Nanobody mutations at the interface with RaiA

The target is ribosome-associated translation inhibitor RaiA from Saprospirales, possibly a single domain of it: MKVRISSRHFAADQKLKDYIEKKLAKLGKFFDRITNVEVNLALENSGQVRDKVVEIRVNVPGKLIVHKDVAKKFEPAFDKSLKGLKVQLKRYKGKKSA

The starting binder is a nanobody (VHH), numbered sequentially along its chain: QVQLVESGGGLVQSGDSLRLSCTASGRLSILSIVGWYRQAPGKRRELVADISSEGSTKYADSVKGRFTISRDNTKDTVYLQMNSLKPEDTAVYYCNAMKYNDEDGYWGKGTQVTVSS

Computed backbone of the complex, before any changes:
Amino acid sequence: MKVRISSRHFAADQKLKDYIEKKLAKLGKFFDRITNVEVNLALENSGQVRDKVVEIRVNVPGKLIVHKDVAKKFEPAFDKSLKGLKVQLKRYKGKKSA
Amino acid sequence: QVQLVESGGGLVQSGDSLRLSCTASGRLSILSIVGWYRQAPGKRRELVADISSEGSTKYADSVKGRFTISRDNTKDTVYLQMNSLKPEDTAVYYCNAMKYNDEDGYWGKGTQVTVSS
Repeated sequence: MKVRISSRHFAADQKLKDYIEKKLAKLGKFFDRITNVEVNLALENSGQVRDKVVEIRVNVPGKLIVHKDVAKKFEPAFDKSLKGLKVQLKRYKGKKSA
Repeated sequence: QVQLVESGGGLVQSGDSLRLSCTASGRLSILSIVGWYRQAPGKRRELVADISSEGSTKYADSVKGRFTISRDNTKDTVYLQMNSLKPEDTAVYYCNAMKYNDEDGYWGKGTQVTVSS
């Protein structure tokens, strides 16, 4: 499983990258069909408060599964996005197309 | 704690230029994003422009082509050059600075810009 973490308009520190990589390593153990994971970190330039946006893109055989979520900090935004992604991965696995 | 001091506001005529400055009390280089917001009476505060520590810029559509944001790390200062000012640009302009993972960061007190027709 190959993981790439990208950020726009800033440089993410190693502590955040380690947080993300540790959780994705656990995901890869549960869903062994994952080939690539791409995590895109962004700041939303709204007029009020800057939100932290995390998009997770996961390649599995025959499909690209994508989920995006927002929060006031990147760790919660990533956790929320990962939760939604796990729901989609479980549906993929459970459709007997395994 | 980081303190931000804005300067350069004032009363000008339509078509004039102004340059706003935002000076940080600490090192500007530790702040991932520094930007300008504005709030007109009865309106929500809106992003005008921001600049990353790496020099990447973003602008609101309403100011693109007329305003330029820049930073000078040797002076711990971010500038907003405002050209071709319009009455619609009238607002209090606030500086905001934050590390990339800060919830809200630091705000200045604001500087008034008034553009008469």

All structures here are modeled, and every effect on binding is a computed estimate that no experiment has tested.

Trial 1. The mutation p.Met98Glu replaces a methionine in the binder's CDR3 that rests against target Arg50. When introduced into the starting design, it is predicted to impair binding severely, so that design remains the incumbent, the best so far. No reliable complex emerges. Glutamate beside arginine looks attractive, but binder Asp50 already pairs with that charge, and methionine's nonpolar surface may be more useful here than another acid.

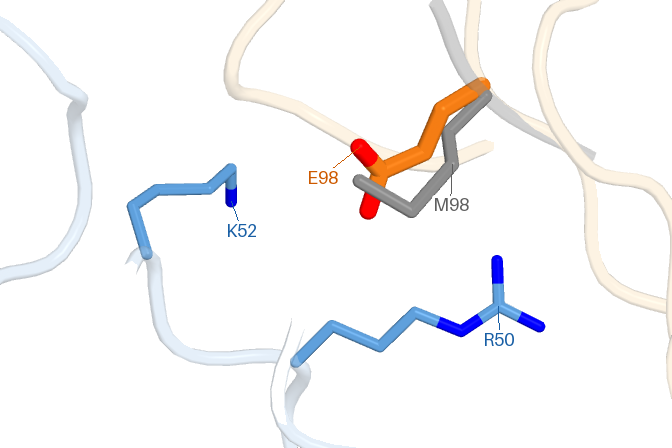
The mutation p.Met98Glu, overlaid on the earlier pose near target Arg50 and Lys52, with the old side chain gray, the new one orange and target residues blue. Only one of the repeated predictions is pictured each time, with dashes for its possible hydrogen bonds; the text counts only contacts that most of the models share.

Trial 2. Two CDR3 mutations come together, p.Asn101Asp and p.Glu103Gln. Binder Asn101 lies against target Phe74 and hydrogen-bonds to its backbone and to target Glu75, while binder Glu103 touches target Lys72. The variant is predicted to bind far less tightly than the incumbent and has no dependable placement. Aspartate cannot donate hydrogen bonds as asparagine does and may repel target Glu75; glutamine gives up a charge near a lysine. Either could be responsible.

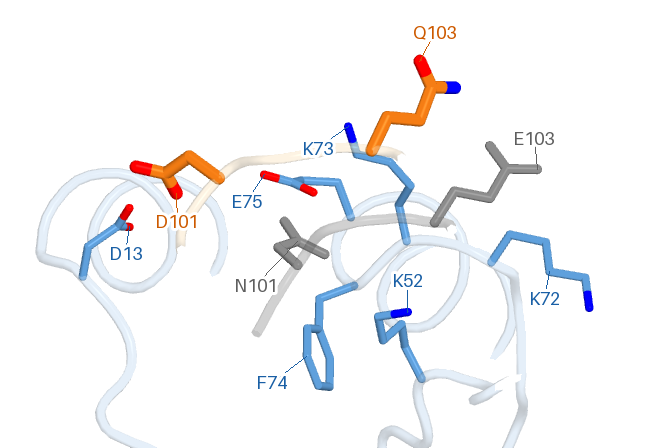
The mutations p.Asn101Asp and p.Glu103Gln, overlaid on the earlier pose near target Lys72, Phe74 and Glu75.

Trial 3. In CDR2, p.Ser52Ala removes the hydroxyl from a binder serine that sits against target His9. The mutation strongly disfavors binding in the prediction and is dropped. The model cannot settle on a complex, and the serine's simple packing contact hardly explains so large an effect. A polar group may be needed beside the histidine or within the loop.

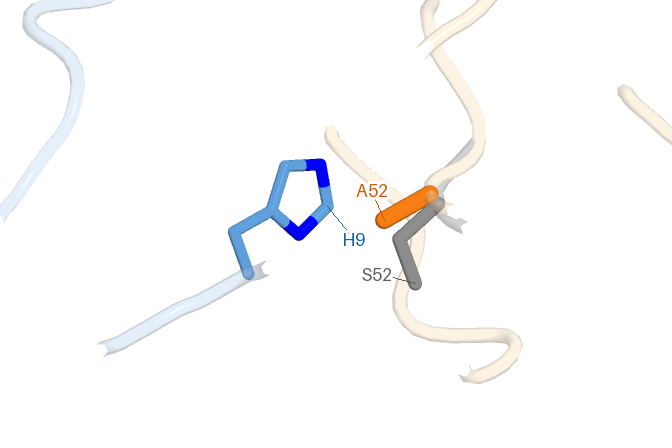
The mutation p.Ser52Ala, overlaid on the earlier pose beside target His9.

Trial 4. The mutation p.Asn101His puts a ring in place of the binder amide that hydrogen-bonds to target Glu75 and the backbone of target Phe74. Introduced alone, it is expected to impair binding greatly, and the incumbent stays. No trustworthy pose is found. Histidine can also donate hydrogen bonds, but its bulk and geometry probably fit this spot less well.

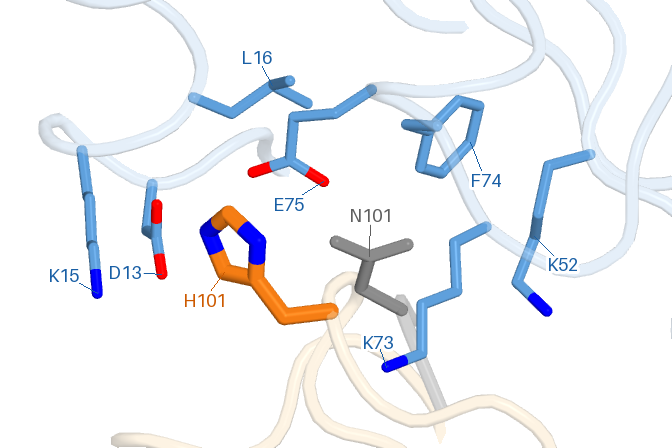
The mutation p.Asn101His near target Lys73, Phe74 and Glu75.

Trial 5. The mutation p.Tyr100Val alters a CDR3 tyrosine that nestles among target Phe10, Ala12, Asp13, Leu16 and Phe74, hydrogen-bonding to both the side chain and backbone of Asp13. The modeled complex is much weaker than the incumbent's, and the mutation is discarded. The binder's position is uncertain, but a short, branched valine presumably can neither fill this pocket nor supply its polar bonds.

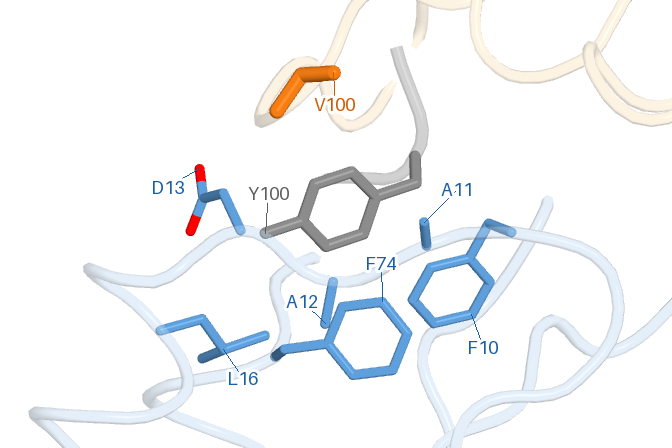
The mutation p.Tyr100Val, overlaid on the earlier pose near target Phe10, Asp13, Leu16 and Phe74.

Trial 6. Here p.Ser56Pro accompanies p.Tyr100Leu. Binder Ser56, in CDR2, hydrogen-bonds to target His9, and binder Tyr100 occupies the pocket around target Phe10 and Phe74. Together the mutations are computed to disfavor binding heavily, and neither is kept. There is no credible complex to inspect. Both remove a hydroxyl, proline also constrains the backbone, and leucine lacks an aromatic ring, so the blame cannot be assigned.

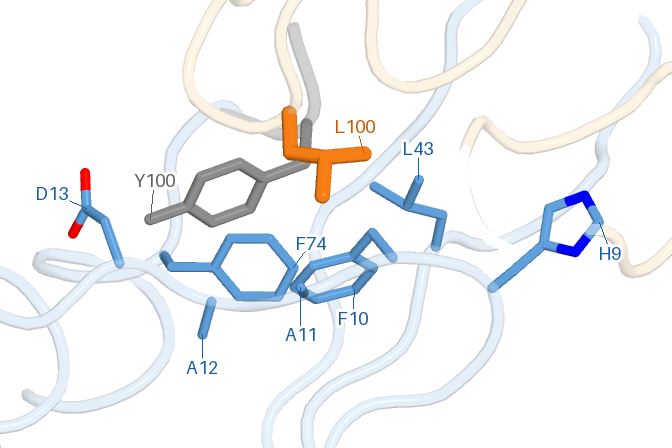
The mutation p.Tyr100Leu, overlaid on the earlier pose near target Phe10, Asp13 and Phe74.

Trial 7. The mutation p.Glu54Trp enlarges a CDR2 residue that only grazes target Phe10 and Ala11. In this binder it is predicted to impair binding sharply, leaving the incumbent in place. The variant finds no convincing arrangement. Such faint original contacts explain little, though the large indole may be hard to accommodate.

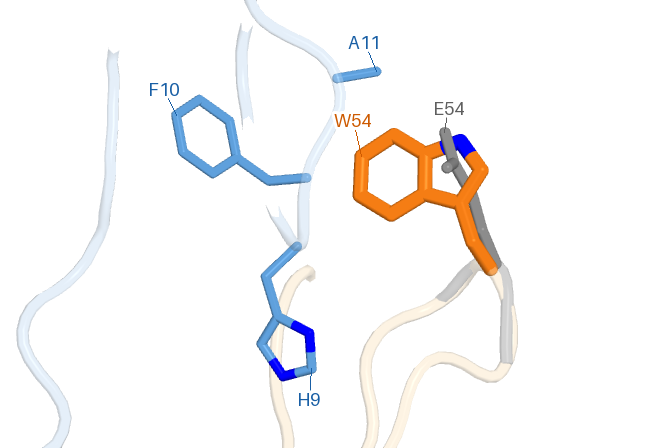
The mutation p.Glu54Trp, overlaid on the earlier pose near target His9, Phe10 and Ala11.

Trial 8. The mutation p.Glu54Ile puts a smaller hydrophobic side chain at that same binder position, at the fringe of target Phe10 and Ala11. The variant is predicted to bind about as tightly as the incumbent and does not displace it. It docks differently, however: binder Ile54 lies against target Arg8, Asn40 and Glu55, with a backbone hydrogen bond to Arg8. The tie therefore says little about how isoleucine suits the original site.

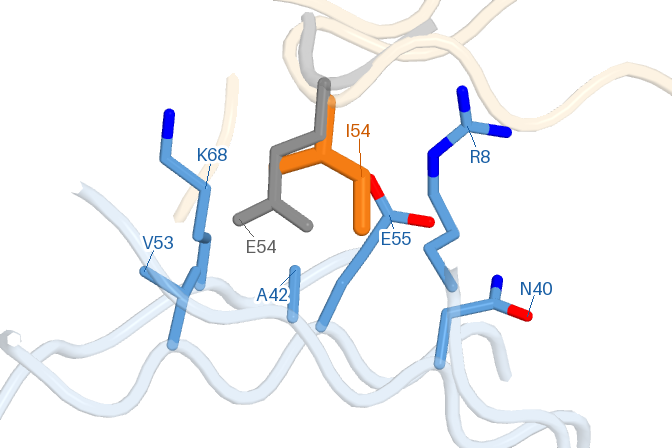
The mutation p.Glu54Ile, with the earlier binder overlaid on the new pose near target Arg8, Asn40 and Glu55.

Trial 9. This trial combines p.Ser52Gln with p.Asn96Trp. Binder Ser52 rests on target His9, and binder Asn96, in CDR3, just brushes target Arg50. The pair strongly disfavors binding in the model and is set aside. No well-defined complex results. Both replacements are larger, so crowding is plausible at either site.

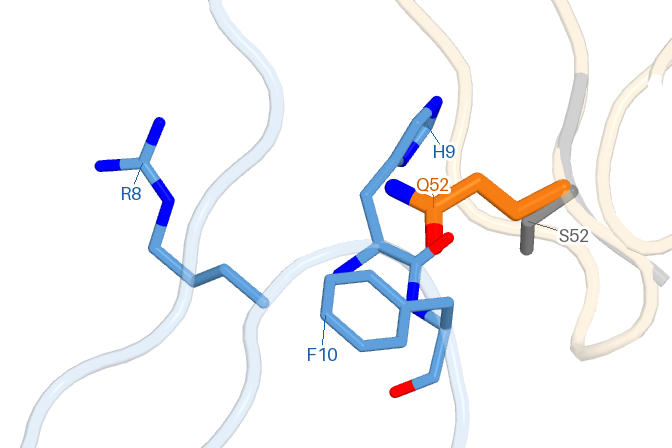
The mutation p.Ser52Gln, overlaid on the earlier pose near target Arg8, His9 and Phe10.

Trial 10. The mutations are p.Ser56Asn, at the binder serine bonded to target His9, and p.Asn101Glu, at the asparagine bonded to target Phe74 and Glu75. Introduced together, they are expected to impair binding badly, and the incumbent is unchanged. The pose cannot be trusted. As in trial 2, an acid at binder position 101 may repel target Glu75, but again a second mutation clouds the interpretation.

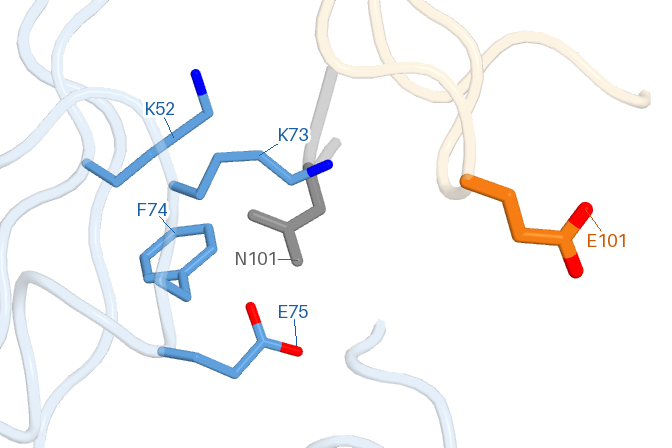
The mutation p.Asn101Glu, overlaid on the earlier pose near target Lys52, Phe74 and Glu75.

Trial 11. The mutation p.Ile33Leu, in CDR1, joins p.Ser52Asn. Binder Ile33 touches target His9, Leu43 and Arg50, while binder Ser52 touches only His9. The variant is predicted to bind more tightly and becomes the incumbent, carrying both mutations forward. Binder Leu33 retains only the His9 contact, and binder Asn52 both packs against that histidine and hydrogen-bonds to its backbone. Binder Lys58 also settles against it, while binder Ser56 loses its hydrogen bond. The new backbone bond is a plausible benefit, although this trial cannot separate the mutations.

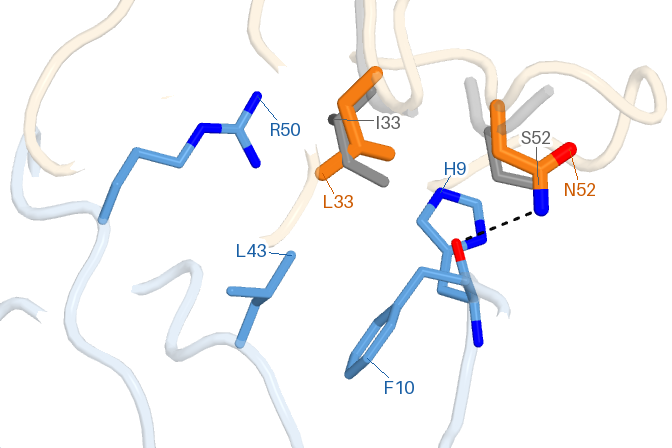
The mutations p.Ile33Leu and p.Ser52Asn near target His9, Phe10, Leu43 and Arg50.

Trial 12. Next, p.Ser56Ala is paired with p.Asn101Ser. Binder Ser56 now only skims target His9, while binder Asn101 still bonds to target Phe74 and Glu75. The combination is computed to disfavor binding greatly and is not retained. The pose shifts: binder Ala56 remains marginal, and binder Ser101 touches target Phe10 and Phe74 and bonds to the backbone of target Asp13 instead. Binder Asn96 gains a hydrogen bond to target Arg50, but binder Asp50 loses its salt bridge there, and binder Asp102 approaches the like-charged target Glu75. Losing the asparagine's anchoring may start this rearrangement, though neither mutation is tested alone.

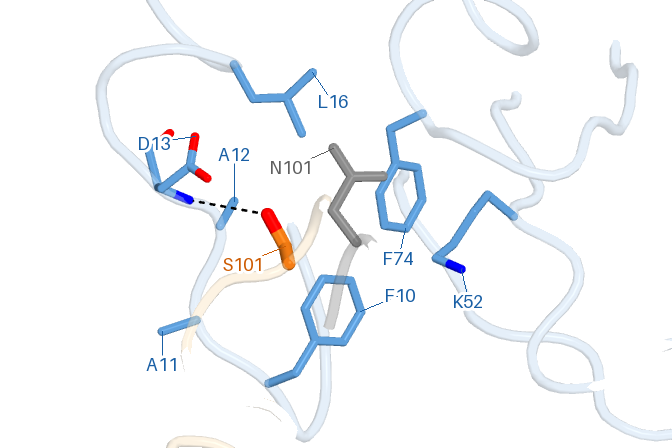
The mutation p.Asn101Ser near target Phe10, Asp13 and Phe74.

Trial 13. The mutation p.Leu31Phe changes a CDR1 residue that makes no lasting contact with the target. When introduced into the incumbent, it is predicted to improve binding, and this variant takes over. Binder Phe31 makes no lasting contact either, so the interface does not explain the gain. The ring might help support the loop's shape.

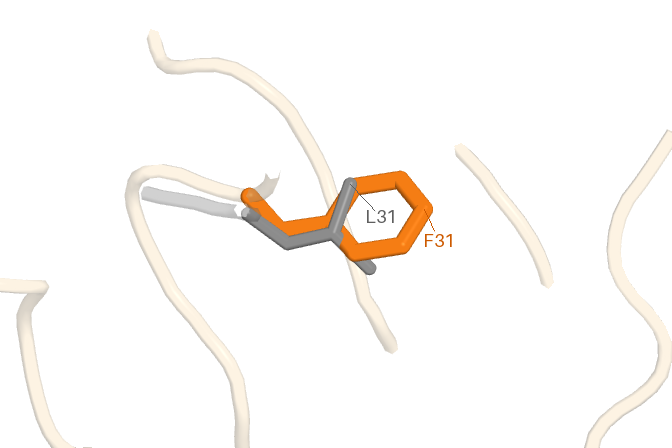
The mutation p.Leu31Phe, with no target residue close enough to be drawn.

Trial 14. The mutation p.Leu33Gln makes a polar residue of the binder leucine lying against target His9. The variant is expected to bind far less tightly than the incumbent, so leucine stays. Binder Gln33 packs against target Arg50 instead, and binder Asp50, Asn52 and Lys58 all lose interactions with His9. New hydrogen bonds, from binder Asp50 to target Asn45 and binder Glu54 to His9, apparently do not compensate. A hydrophobic neighbor probably helps hold the histidine among its partners.

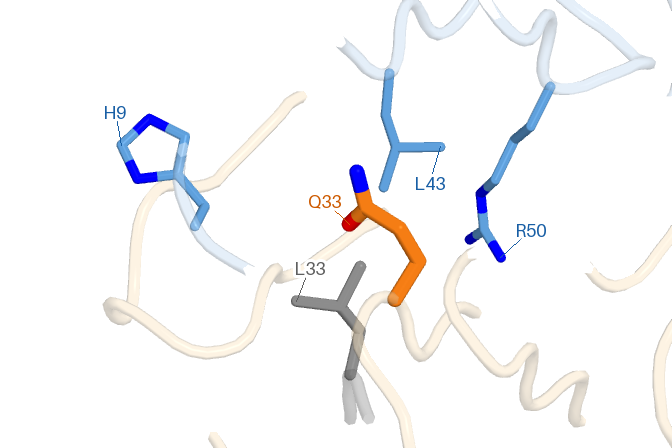
The mutation p.Leu33Gln near target His9, Leu43 and Arg50.

Trial 15. The mutation p.Tyr100Gly removes the binder side chain that reaches among target Phe10, Ala12, Asp13, Leu16 and Phe74. It heavily disfavors binding in the prediction and is dropped. Binder Gly100 only grazes target Phe10 and Ala11, and the pose shifts. Binder Asn101 trades its bonds with target Phe74 and Glu75 for one to the Asp13 backbone, suggesting that the tyrosine positions its neighbor as well as filling the pocket.

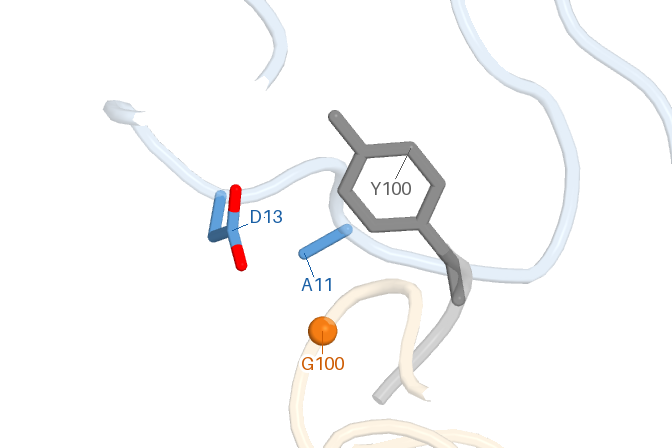
The mutation p.Tyr100Gly, with the earlier binder overlaid on the new pose near target Ala11 and Asp13.

Trial 16. The mutations p.Asp50Ser and p.Glu103Asn each remove a negative charge. Binder Asp50, in CDR2, hydrogen-bonds to target His9 and forms a salt bridge with target Arg50; binder Glu103 touches target Lys72. Together they are predicted to impair binding severely, and the incumbent stands. In a shifted pose, binder Asn103 still meets Lys72, but binder Ser50 merely brushes target Asn45. Binder Asp104 takes over the salt bridge, while binder Leu33, Asn52 and Lys58 lose interactions with His9. These changes point toward the missing aspartate without isolating it.

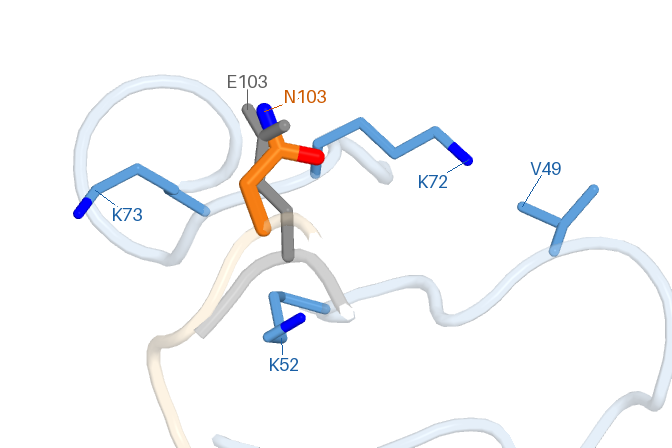
The mutation p.Glu103Asn near target Lys52, Lys72 and Lys73.

Trial 17. The mutation p.Tyr100His offers a smaller aromatic ring in place of the binder tyrosine that reaches target Leu16 and bonds to target Asp13. The modeled complex is far weaker than the incumbent's, so tyrosine stays. Binder His100 keeps the contacts with target Phe10, Ala12, Asp13 and Phe74 and the bond to the Asp13 backbone, but misses Leu16 and the bond to the Asp13 side chain. A ring alone seems insufficient; tyrosine's length and hydroxyl probably matter too.

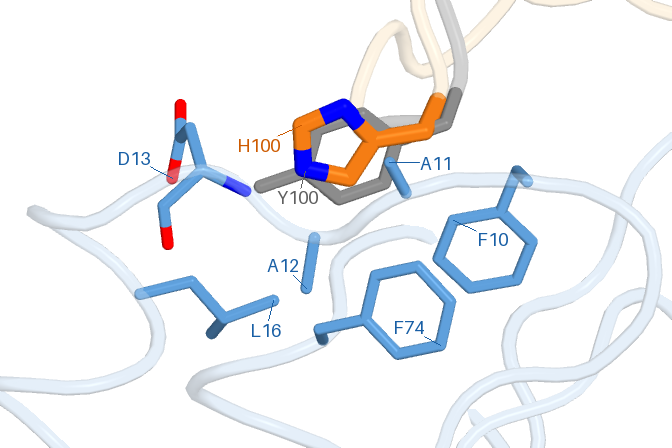
The mutation p.Tyr100His near target Phe10, Asp13, Leu16 and Phe74.

Trial 18. The mutation p.Asn52Ser restores the original residue where binder Asn52 packs against target His9 and bonds to its backbone. The reversal is computed to disfavor binding and is not kept. Binder Ser52 retains the packing but lacks the backbone bond, and binder Ser56 regains its own bond to His9. This isolates a benefit from asparagine, probably because its amide reaches the target backbone. The separate contribution of binder Leu33 remains unknown.

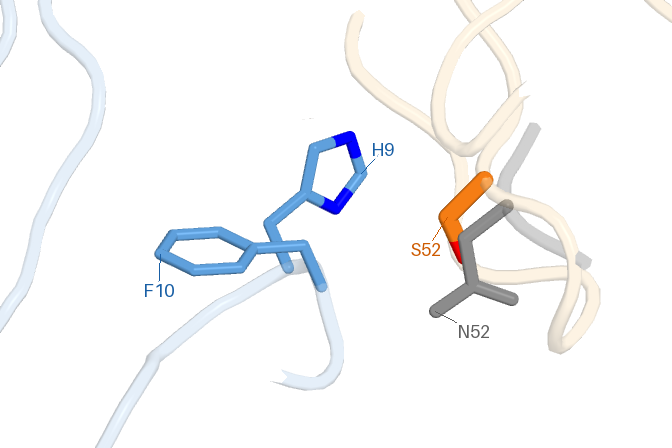
The mutation p.Asn52Ser beside target His9 and Phe10.

Trial 19. The mutation p.Asp50Glu lengthens the binder acid that engages target His9 and Arg50. When introduced into the incumbent, it is predicted to impair binding greatly and is discarded. Binder Glu50 preserves the salt bridge to Arg50 but loses the hydrogen bond to His9, and binder Leu33 loses its contact with that histidine. Charge alone appears inadequate: aspartate's length seems to let it serve both partners.

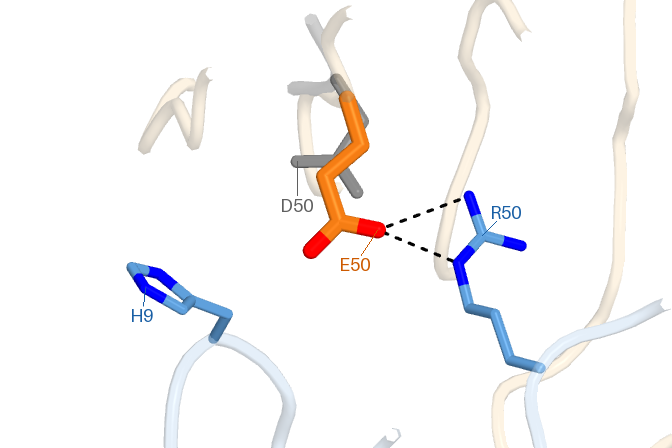
The mutation p.Asp50Glu near target His9 and Arg50.

The best design is the incumbent from trial 13, carrying p.Leu31Phe, p.Ile33Leu and p.Ser52Asn. It is predicted to bind far better than the starting design, although its modeled interface is only moderately certain.

Its sequence is: QVQLVESGGGLVQSGDSLRLSCTASGRLSIFSLVGWYRQAPGKRRELVADINSEGSTKYADSVKGRFTISRDNTKDTVYLQMNSLKPEDTAVYYCNAMKYNDEDGYWGKGTQVTVSS

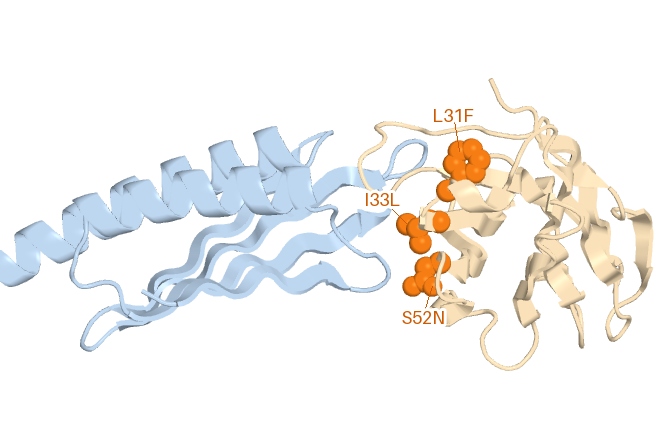
The whole final complex, with the target pale blue, the binder pale orange and the side chains that differ from the start shown as orange spheres.

Against this target, the predictions favor a close fit around target His9 and Arg50. On the binder, that means aspartate at position 50 to engage both, asparagine at 52 to reach the histidine's backbone, and a hydrophobic residue such as leucine at 33. Methionine at 98 and phenylalanine at 31 are also favored, the latter for reasons the contacts do not reveal.

At the target pocket formed by Phe10, Ala12, Asp13, Leu16 and Phe74, the predictions favor binder Tyr100, with its long ring and hydroxyl, beside binder Asn101, whose compact amide suits the Phe74 backbone and Glu75. Binder Tyr37, Leu47, Lys58, Asp102 and Glu103 complete the modeled interface, but none is mutated alone, so their requirements remain open.

In the binder, the predictions argue against shrinking Tyr100, replacing Asn101, lengthening Asp50, or placing glutamine at 33, alanine at 52, tryptophan at 54 or glutamate at 98. At these anchoring sites, even a chemically similar replacement can be costly when it no longer reaches the same partners.